Antibody mutations against a bacterial coproporphyrinogen oxidase

The site on this bacterial coproporphyrinogen oxidase posed a problem of mixed chemistry. It was built mostly from beta strands, with small hydrophobic side chains lying among acids and arginines, so a binder had to cover nonpolar surface without stranding charged groups away from water. Everything said here about binding comes from computed structures and outcomes, not from measurement.

Target sequence: MNPDLVRNYLTSLQDRLCATFEEVDGKAKFITDEWKRAEGGGGRTRVIAGGSVIEKGGVAFSDVRGHALPPSATIARPELAGKGFRAMGVSVVQHPLNPYCPTSHMNVRFFCTDGTLIRFVVRRRLRPDAILRLR

Starting antibody Fv, heavy and light variable domains: VH: EVQLVESGGGLVQPGGSLRLSCAASGFTKTNYILSWVRQAPGKGLEWVSVIAEDEEAFYADSVKGRFTISRHNSKNTLYLQMNSLRAEDTAVYYCARIGPFDGVWGQGTTVTVSS VL: DIVMTQSPSFLSASVGDRVTITCRASQGIDDFLAWYQQKPGKAPKLLIYAADLLDSGVPSRFSGSGSGTEFTLTISSLQPEDFATYYCQQNYDFLRITFGQGTKLEIK

Computed backbone of the complex, before any changes:
Amino acid sequence: MNPDLVRNYLTSLQDRLCATFEEVDGKAKFITDEWKRAEGGGGRTRVIAGGSVIEKGGVAFSDVRGHALPPSATIARPELAGKGFRAMGVSVVQHPLNPYCPTSHMNVRFFCTDGTLIRFVVRRRLRPDAILRLR
Amino acid sequence: EVQLVESGGGLVQPGGSLRLSCAASGFTKTNYILSWVRQAPGKGLEWVSVIAEDEEAFYADSVKGRFTISRHNSKNTLYLQMNSLRAEDTAVYYCARIGPFDGVWGQGTTVTVSS
Amino acid sequence: DIVMTQSPSFLSASVGDRVTITCRASQGIDDFLAWYQQKPGKAPKLLIYAADLLDSGVPSRFSGSGSGTEFTLTISSLQPEDFATYYCQQNYDFLRITFGQGTKLEIK
């Protein structure tokens, strides 16, 4: 598994999600907040508000590093003790303007060390009738 | 390193106004998400507001319509304008950058609303 | 709002004890949970992010676990400098973060 390919996939996913949300809304545009983390890595958070369909929303990409794996990761894999980690992901929150539409969430997360995947998670709580197309 | 320094706290009467400032340094970009979080004496932490850009801000229900968060375009400064202050607004106010992988806080500035 | 509930609200323990603090979310928040330590008169300090990842410089006696709605913070061997109040915080809704009510830890 190549973490840089995962990063490229996740930043592309963020771009596609933002484009889809803007198309569905038809009015508001995302603004971008790029940030860096002192321990290494950073992220790119995009926020939209005041739309015709979307009251407020965000699509956040993160790519962060740490110097020590948690004990839960090294108990089952003792050869990883003392290794650093890389955590990447895309997180979505969408508050629709329609009060009868619940908040939507999506999360994709990769957690790895030295290119070894430790954890991959996909969670979705998107409404089907308010669908944002992934792709 | 990212540093956040709050100022502008003080004593004010109920119904009064006060403006807090947060000086931010060490960011590589001028467009960053910052929050105000407050803590009443002996109580827990309460999120107050967040701003991504000058025009896009979100507020806790307890302060909506009374507080306005803003950012000065030419400076790394975040403001919290507090109007119609009440006794329950008495707290230490922190400026913070809080994300899934980060939590950077200033030292706080104290606001006391008392007759 | 996503309500975060901590237990216990306060805890008294001795140096060397193992202590556990629990945080429950009112809905699933995946692993978007942070733990903060706050000492009297100081700003909160990040201990753990993403439920189980230690922030830089945090002693290894601190650990976090959990996902979904149930989370724990554990101090494996309590030290005198661990006297503080501990808060959990969700950033699953990163436009509307919320905190637990806090757990005050006193050292006997």

Numbering is sequential along each chain rather than by an antibody scheme. Binder residues are labelled heavy or light, and all others belong to the target. Each mutant was compared with the working design, the best found up to that point.

The first mutant was heavy N31S + light D30S + light D55E + light Y92L. Heavy Asn31 had grazed target residues 32 to 34, and light Asp55 had sat near the like-charged Glu39. Light Asp30 had bonded to Asn107 and Arg123, and light Tyr92 to Arg125 while resting on His105. The mutations were predicted to render the binder far less sticky, and no reliable pose emerged. Losing polar bonds from the light chain may have contributed, but no single mutation could be blamed.

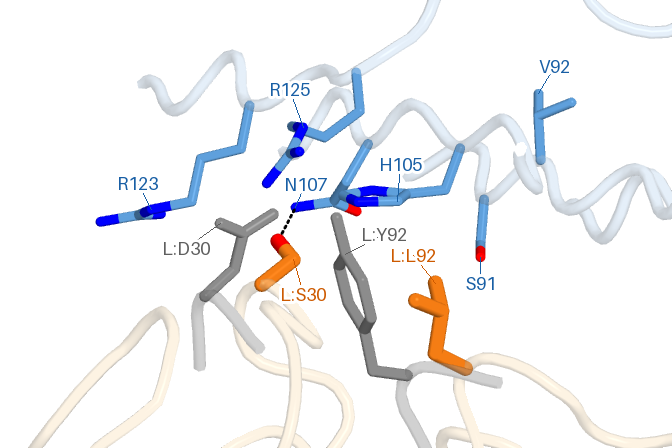
Light D30S + light Y92L near target His105, Asn107, Arg123 and Arg125, with old side chains gray, new ones orange and target residues blue. Each close-up shows one of several predicted models, with close polar atoms joined by dashes; the text goes by what most predictions agree on, which may be fewer bonds.

Heavy I33F changed a CDR-H1 isoleucine that lay against target Asp33 and Thr45. Under this mutation, predicted binding was better, and the mutant became the working design. The ring kept that packing and also reached Val47, although heavy Thr28 slipped off Lys36. The larger side chain probably covered hydrophobic surface that isoleucine had left open.

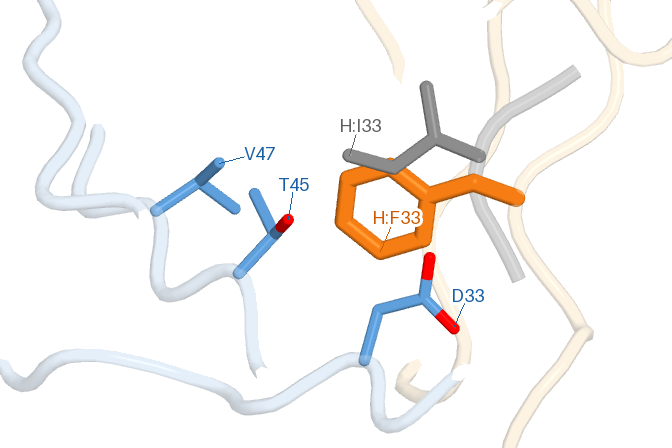
Heavy I33F beside target Asp33, Thr45 and Val47.

Next came heavy T30W + heavy F33L + light D52N + light L53K. Heavy Thr30 had touched Glu34, and heavy Phe33 the Val47 patch. In CDR-L2, light Asp52 had bonded to Ser72 and Arg119, while light Leu53 nestled against Pro70, Phe85 and Phe111. The set was predicted to be highly detrimental, and the complex could not be modelled with confidence. Neutralizing a salt-bridging acid and putting lysine among nonpolar rings were both plausible causes.

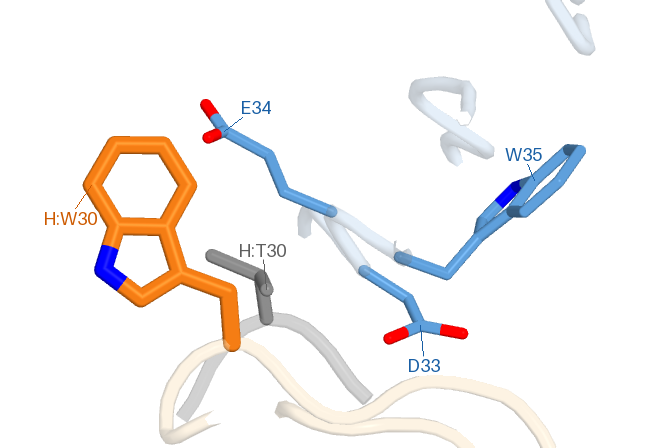
Heavy T30W overlaid on the working design's pose, near target Asp33, Glu34 and Trp35.

Heavy T30N + heavy F33R + heavy D54M + light Y49E revisited the same heavy threonine and phenylalanine. It also replaced heavy Asp54, which touched Ile31, and framework light Tyr49, which hydrogen-bonded to Arg37. The modelled binder came out less sticky. Heavy Met54 still met Ile31, but heavy Asn30 only skimmed Glu34 and light Glu49 found no lasting partner. Heavy Arg33 lost Val47 and formed no salt bridge with Asp33, suggesting that this spot suited a ring more than a charge.

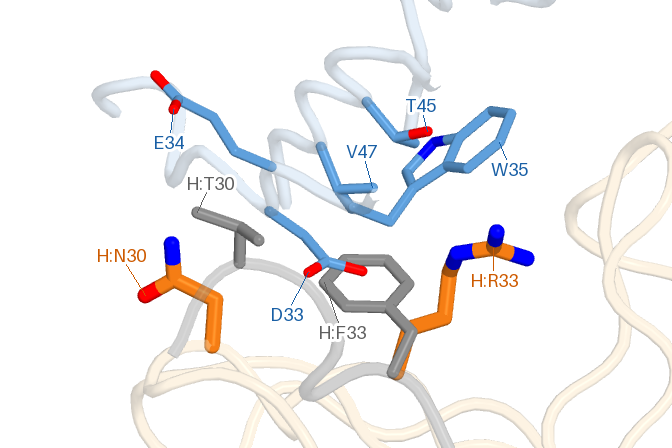
Heavy F33R + heavy T30N near target Asp33, Glu34, Thr45 and Val47.

In light D52P + light F94I + light L95S + light R96V, the acid paired with Arg119 was replaced along with part of CDR-L3. There, light Phe94 had covered Gly58, Ala60, Ser91 and Val93, light Leu95 had packed around Val47 and Val93, and light Arg96 had sat near Lys56. Predicted binding was far worse, with no dependable pose. Any relief of repulsion from Lys56 was presumably outweighed by the lost packing and salt bridge.

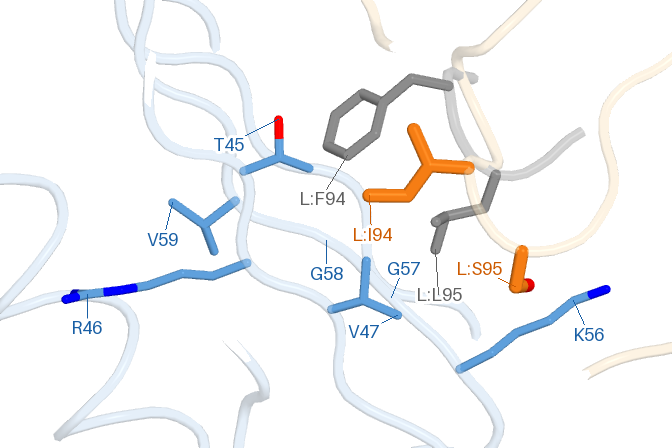
Light F94I + light L95S near target Val47, Lys56, Gly57 and Gly58.

Heavy E56L replaced a CDR-H2 glutamate that rested on target Ile31. Applied to the working design, it was predicted to be beneficial and was carried forward. Leucine held on to Ile31 and added Val47 and Ala49. These side chains offered a carboxylate nothing to pair with, so a hydrocarbon of similar size was probably the better match.

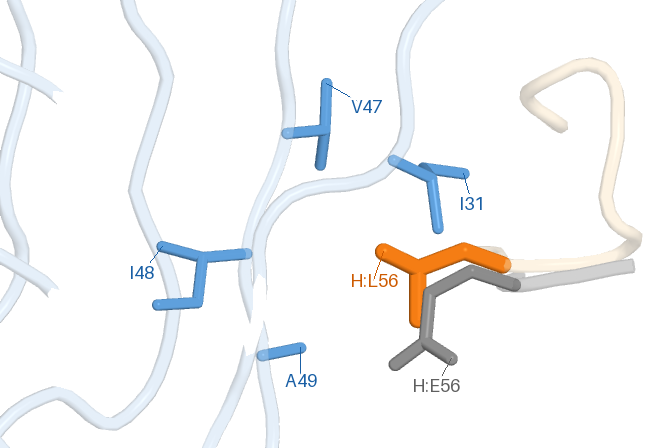
Heavy E56L beside target Ile31, Val47 and Ala49.

The next mutant was heavy T28P + light D30S + light D93A + light F94V. Heavy Thr28 had only brushed Lys36. Light Asp30 had bonded to Asn107 and, in this model, Arg125, light Asp93 had bonded to His95, and light Phe94 had lain across the strands. The mutations were computed to leave the binder much less sticky, without a credible pose. Shrinking the light chain side chains likely removed both polar bonds and packing, though their shares could not be separated.

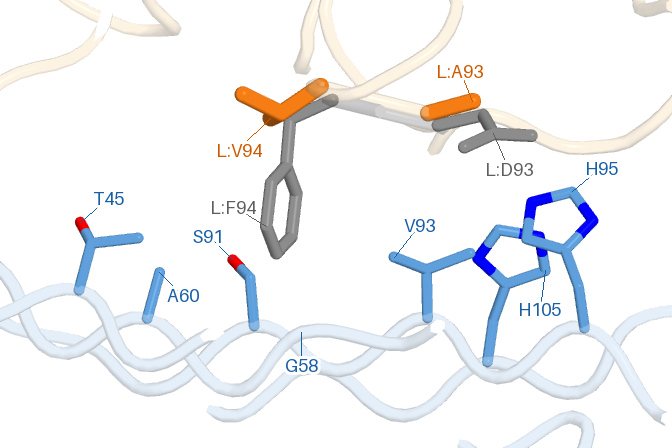
Light F94V + light D93A overlaid on the working design's pose, near target Gly58, Ala60, Val93 and His95.

Light Y49E was then tried alone, replacing the tyrosine bonded to Arg37. Under it, predicted binding was essentially unaffected, and the working design was kept. The glutamate made no stable contact despite the nearby arginine, while CDR-H1 gained contacts with Ile31 and Thr32. The tyrosine's bond therefore seemed dispensable, and the earlier decline with this mutation more likely came from its heavy chain companions.

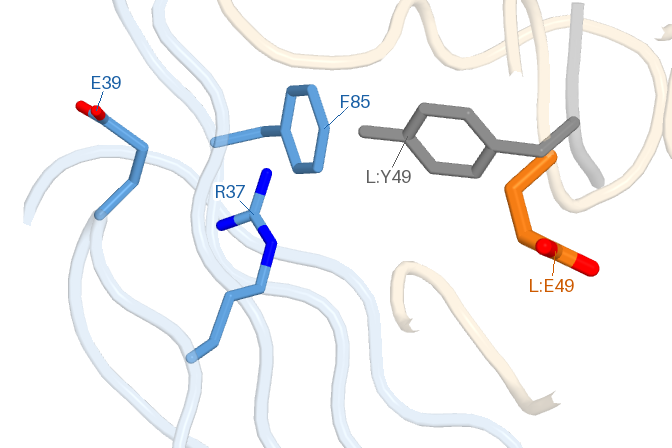
Light Y49E near target Arg37, Glu39 and Phe85.

Heavy K29I exchanged a CDR-H1 lysine that formed a salt bridge with target Glu34. It was predicted to be severely detrimental, and no trustworthy pose remained. Isoleucine could not pair with the acid, which may explain the result, although a change in loop shape was also possible.

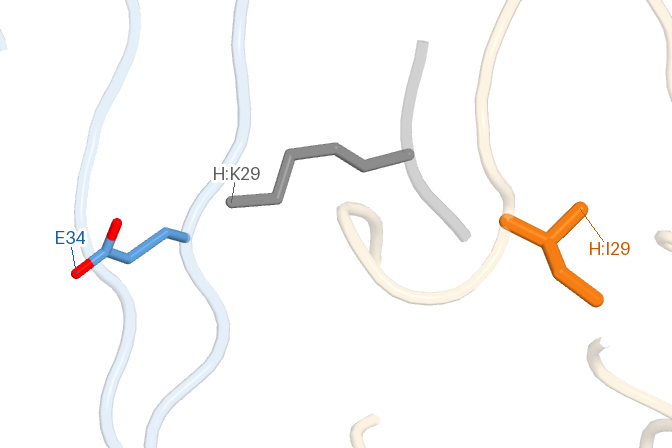
Heavy K29I overlaid on the working design's pose, beside target Glu34.

Heavy Y32K + heavy G99N + light G28E + light F32N altered residues that were mostly idle. Heavy Tyr32 and heavy Gly99 had no persistent contacts, light Gly28 hardly reached Arg125, and light Phe32 lay on Ser91 and Asn107. The mutations were predicted to render the binder stickier, and all were carried forward. Heavy Lys32 bonded to the backbone of Thr32 and engaged Asp33, while heavy Asn99 lay against Trp35 and bonded to Thr45. Light Glu28 formed a salt bridge with Arg125, and light Asn32 bonded to Asn107 and Arg109. Light Tyr49 let go of Arg37. Supplying partners for polar target groups probably helped, but the credit belonged to the set.

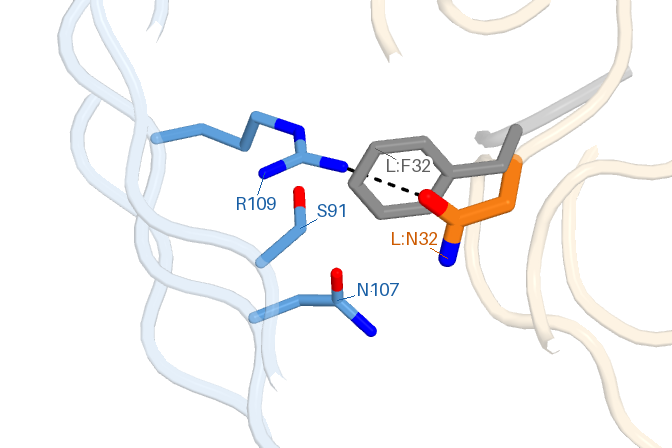
Light F32N beside target Ser91, Asn107 and Arg109.

Heavy F58V shrank a CDR-H2 ring that spanned Val47, Ala49 and Lys56. Predicted binding was about the same, and the mutation was not adopted. Valine retained only Lys56. The loss may have been tolerated because heavy Leu56 also covered Val47 and Ala49.

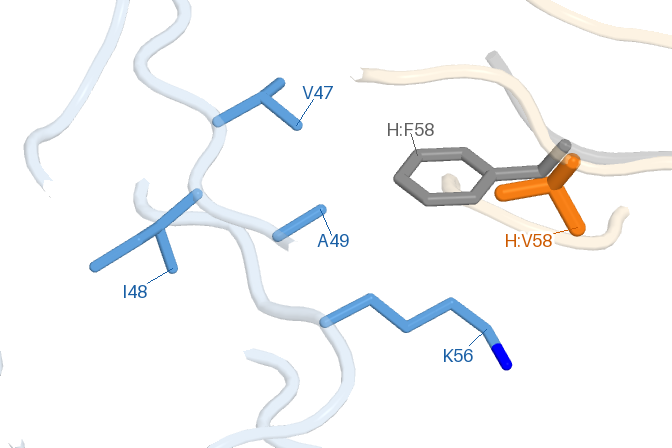
Heavy F58V near target Val47, Ala49 and Lys56.

Heavy K32I + heavy P100M + light E28G + light N32F replaced the recent additions that engaged Thr32, Asp33, Arg125, Asn107 and Arg109. It also changed heavy Pro100 in CDR-H3, which sat on Ala60 and Ser91 and bonded through its backbone to Ser62. The combination was predicted to be detrimental. Heavy Ile32 scarcely met Asp33, heavy Met100 and light Gly28 held no contact, and light Phe32 returned to packing without hydrogen bonds. This fitted a preference for the polar network, though losing the proline may also have mattered.

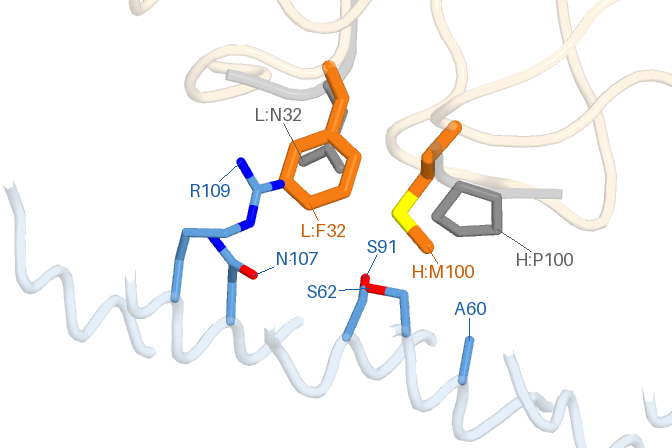
Light N32F + heavy P100M near target Ala60, Ser62, Ser91, Asn107 and Arg109.

Heavy F58A + heavy P100M + light N32F + light L53F again changed the proline on Ala60 and the asparagine bonded to Asn107 and Arg109. It also replaced the heavy ring over Val47 and the light leucine against Pro70, Phe85 and Phe111. The modelled binder was far less sticky. Heavy Ala58 just grazed Lys56, heavy Met100 shifted to Arg109, and light Phe32 again lacked hydrogen bonds. Light Phe53 kept the leucine's partners without adding any. The losses probably accumulated, though the contacts did not single out a cause.

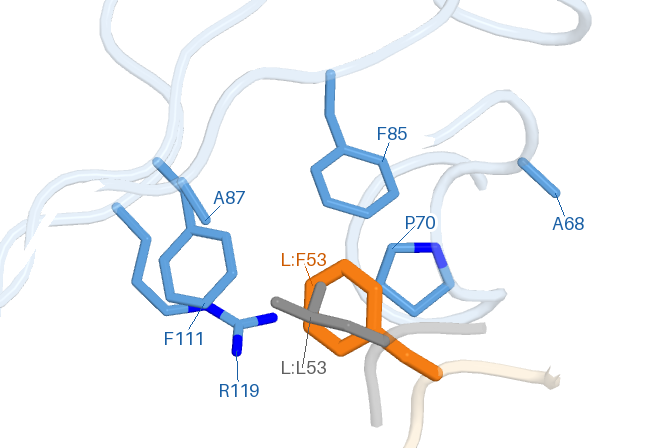
Light L53F beside target Pro70, Phe85 and Phe111.

Light F94R changed only the CDR-L3 ring lying over Gly58, Val59, Ala60, Ser91 and Val93. Under it, predicted binding was far worse. Arginine abandoned that patch and touched Thr45 instead, and some heavy chain contacts disappeared too. The small target residues apparently formed a shallow floor that fitted a ring and gave a buried charge no compensation. This also made light Phe94 a suspect in the earlier mutants carrying isoleucine or valine there.

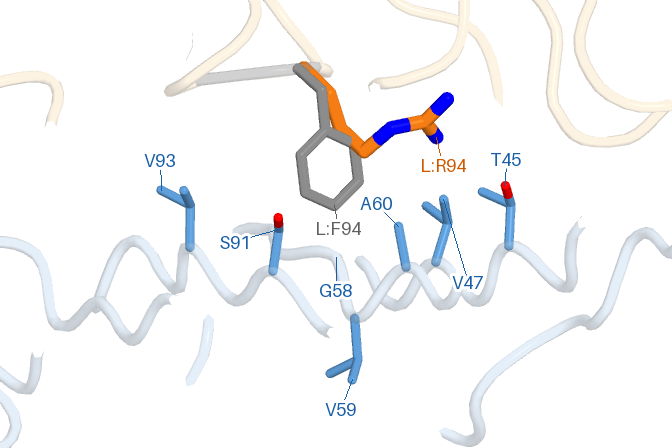
Light F94R near target Thr45, Gly58, Ala60, Ser91 and Val93.

Heavy E53D shortened a CDR-H2 acid that leaned on Ile31. It was predicted to be neutral, and the working design stayed unchanged. Aspartate kept the same contact, and light Arg96 moved away from Lys56 without evident benefit. Neither acid had a charged partner, so length probably mattered little.

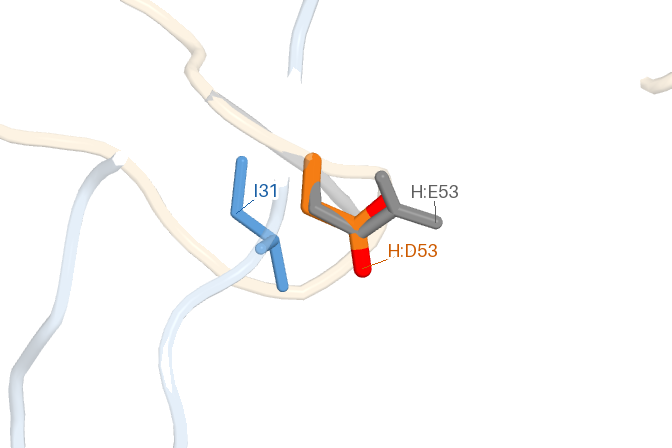
Heavy E53D beside target Ile31.

Heavy F58V + light Y49S + light S56G + light D93G reduced side chains across the interface. Besides the heavy ring over Val47, it replaced light Tyr49, now on Val64, light Ser56, bonded to Glu39, and light Asp93, which touched Val93 and bonded to His95. The mutations were predicted to render the binder much less sticky. Light Gly56 only brushed Arg37 and Glu39, and the other new residues lost steady contact. Since heavy F58V alone had been tolerated, the light chain mutations or the combined losses were the likelier cause.

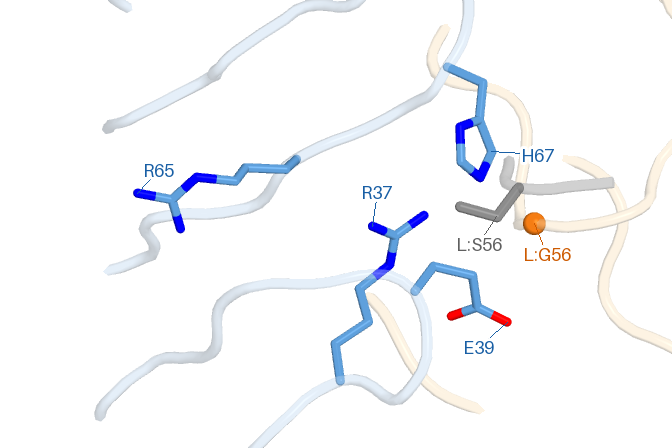
Light S56G near target Arg37, Glu39, Arg65 and His67.

The best design overall carried heavy Y32K + heavy I33F + heavy E56L + heavy G99N + light G28E + light F32N. Its predicted binding was far better than that of the starting antibody, and its interface was modelled with confidence.

Final sequence: VH: EVQLVESGGGLVQPGGSLRLSCAASGFTKTNKFLSWVRQAPGKGLEWVSVIAEDELAFYADSVKGRFTISRHNSKNTLYLQMNSLRAEDTAVYYCARINPFDGVWGQGTTVTVSS VL: DIVMTQSPSFLSASVGDRVTITCRASQEIDDNLAWYQQKPGKAPKLLIYAADLLDSGVPSRFSGSGSGTEFTLTISSLQPEDFATYYCQQNYDFLRITFGQGTKLEIK

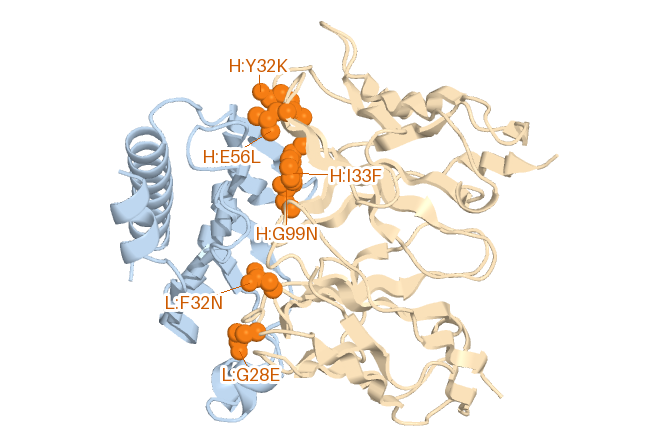
The whole final complex, with the target pale blue, the binder pale orange and side chains that differ from the start as orange spheres.

The predictions favored hydrophobic cover on the strand face: an aromatic ring at light 94 over Gly58, Ala60 and Val93, another at heavy 33 reaching Val47, and leucine at heavy 56 against Ile31 and Ala49. They also favored keeping lysine at heavy 29, although its salt bridge with Glu34 was not among the final model's contacts.

Around that cover, the favored side chains were polar, on evidence from combined mutations. They were acids at light 28 and 52 for Arg125 and Arg119, and hydrogen-bonding groups at light 30, 32 and 93 for Asn107, Arg109 and His95. Lysine at heavy 32 and asparagine at heavy 99 served the region around Asp33 and Thr45. Heavy Pro100, heavy Phe101, light Leu53 and light Leu95 supplied further packing, but none was varied alone. Heavy 53, heavy 58 and light 49 each tolerated the single change tried. The predictions argued against placing charges on the nonpolar patches, stripping partners from the target's charged residues, and shrinking several contacting side chains at once.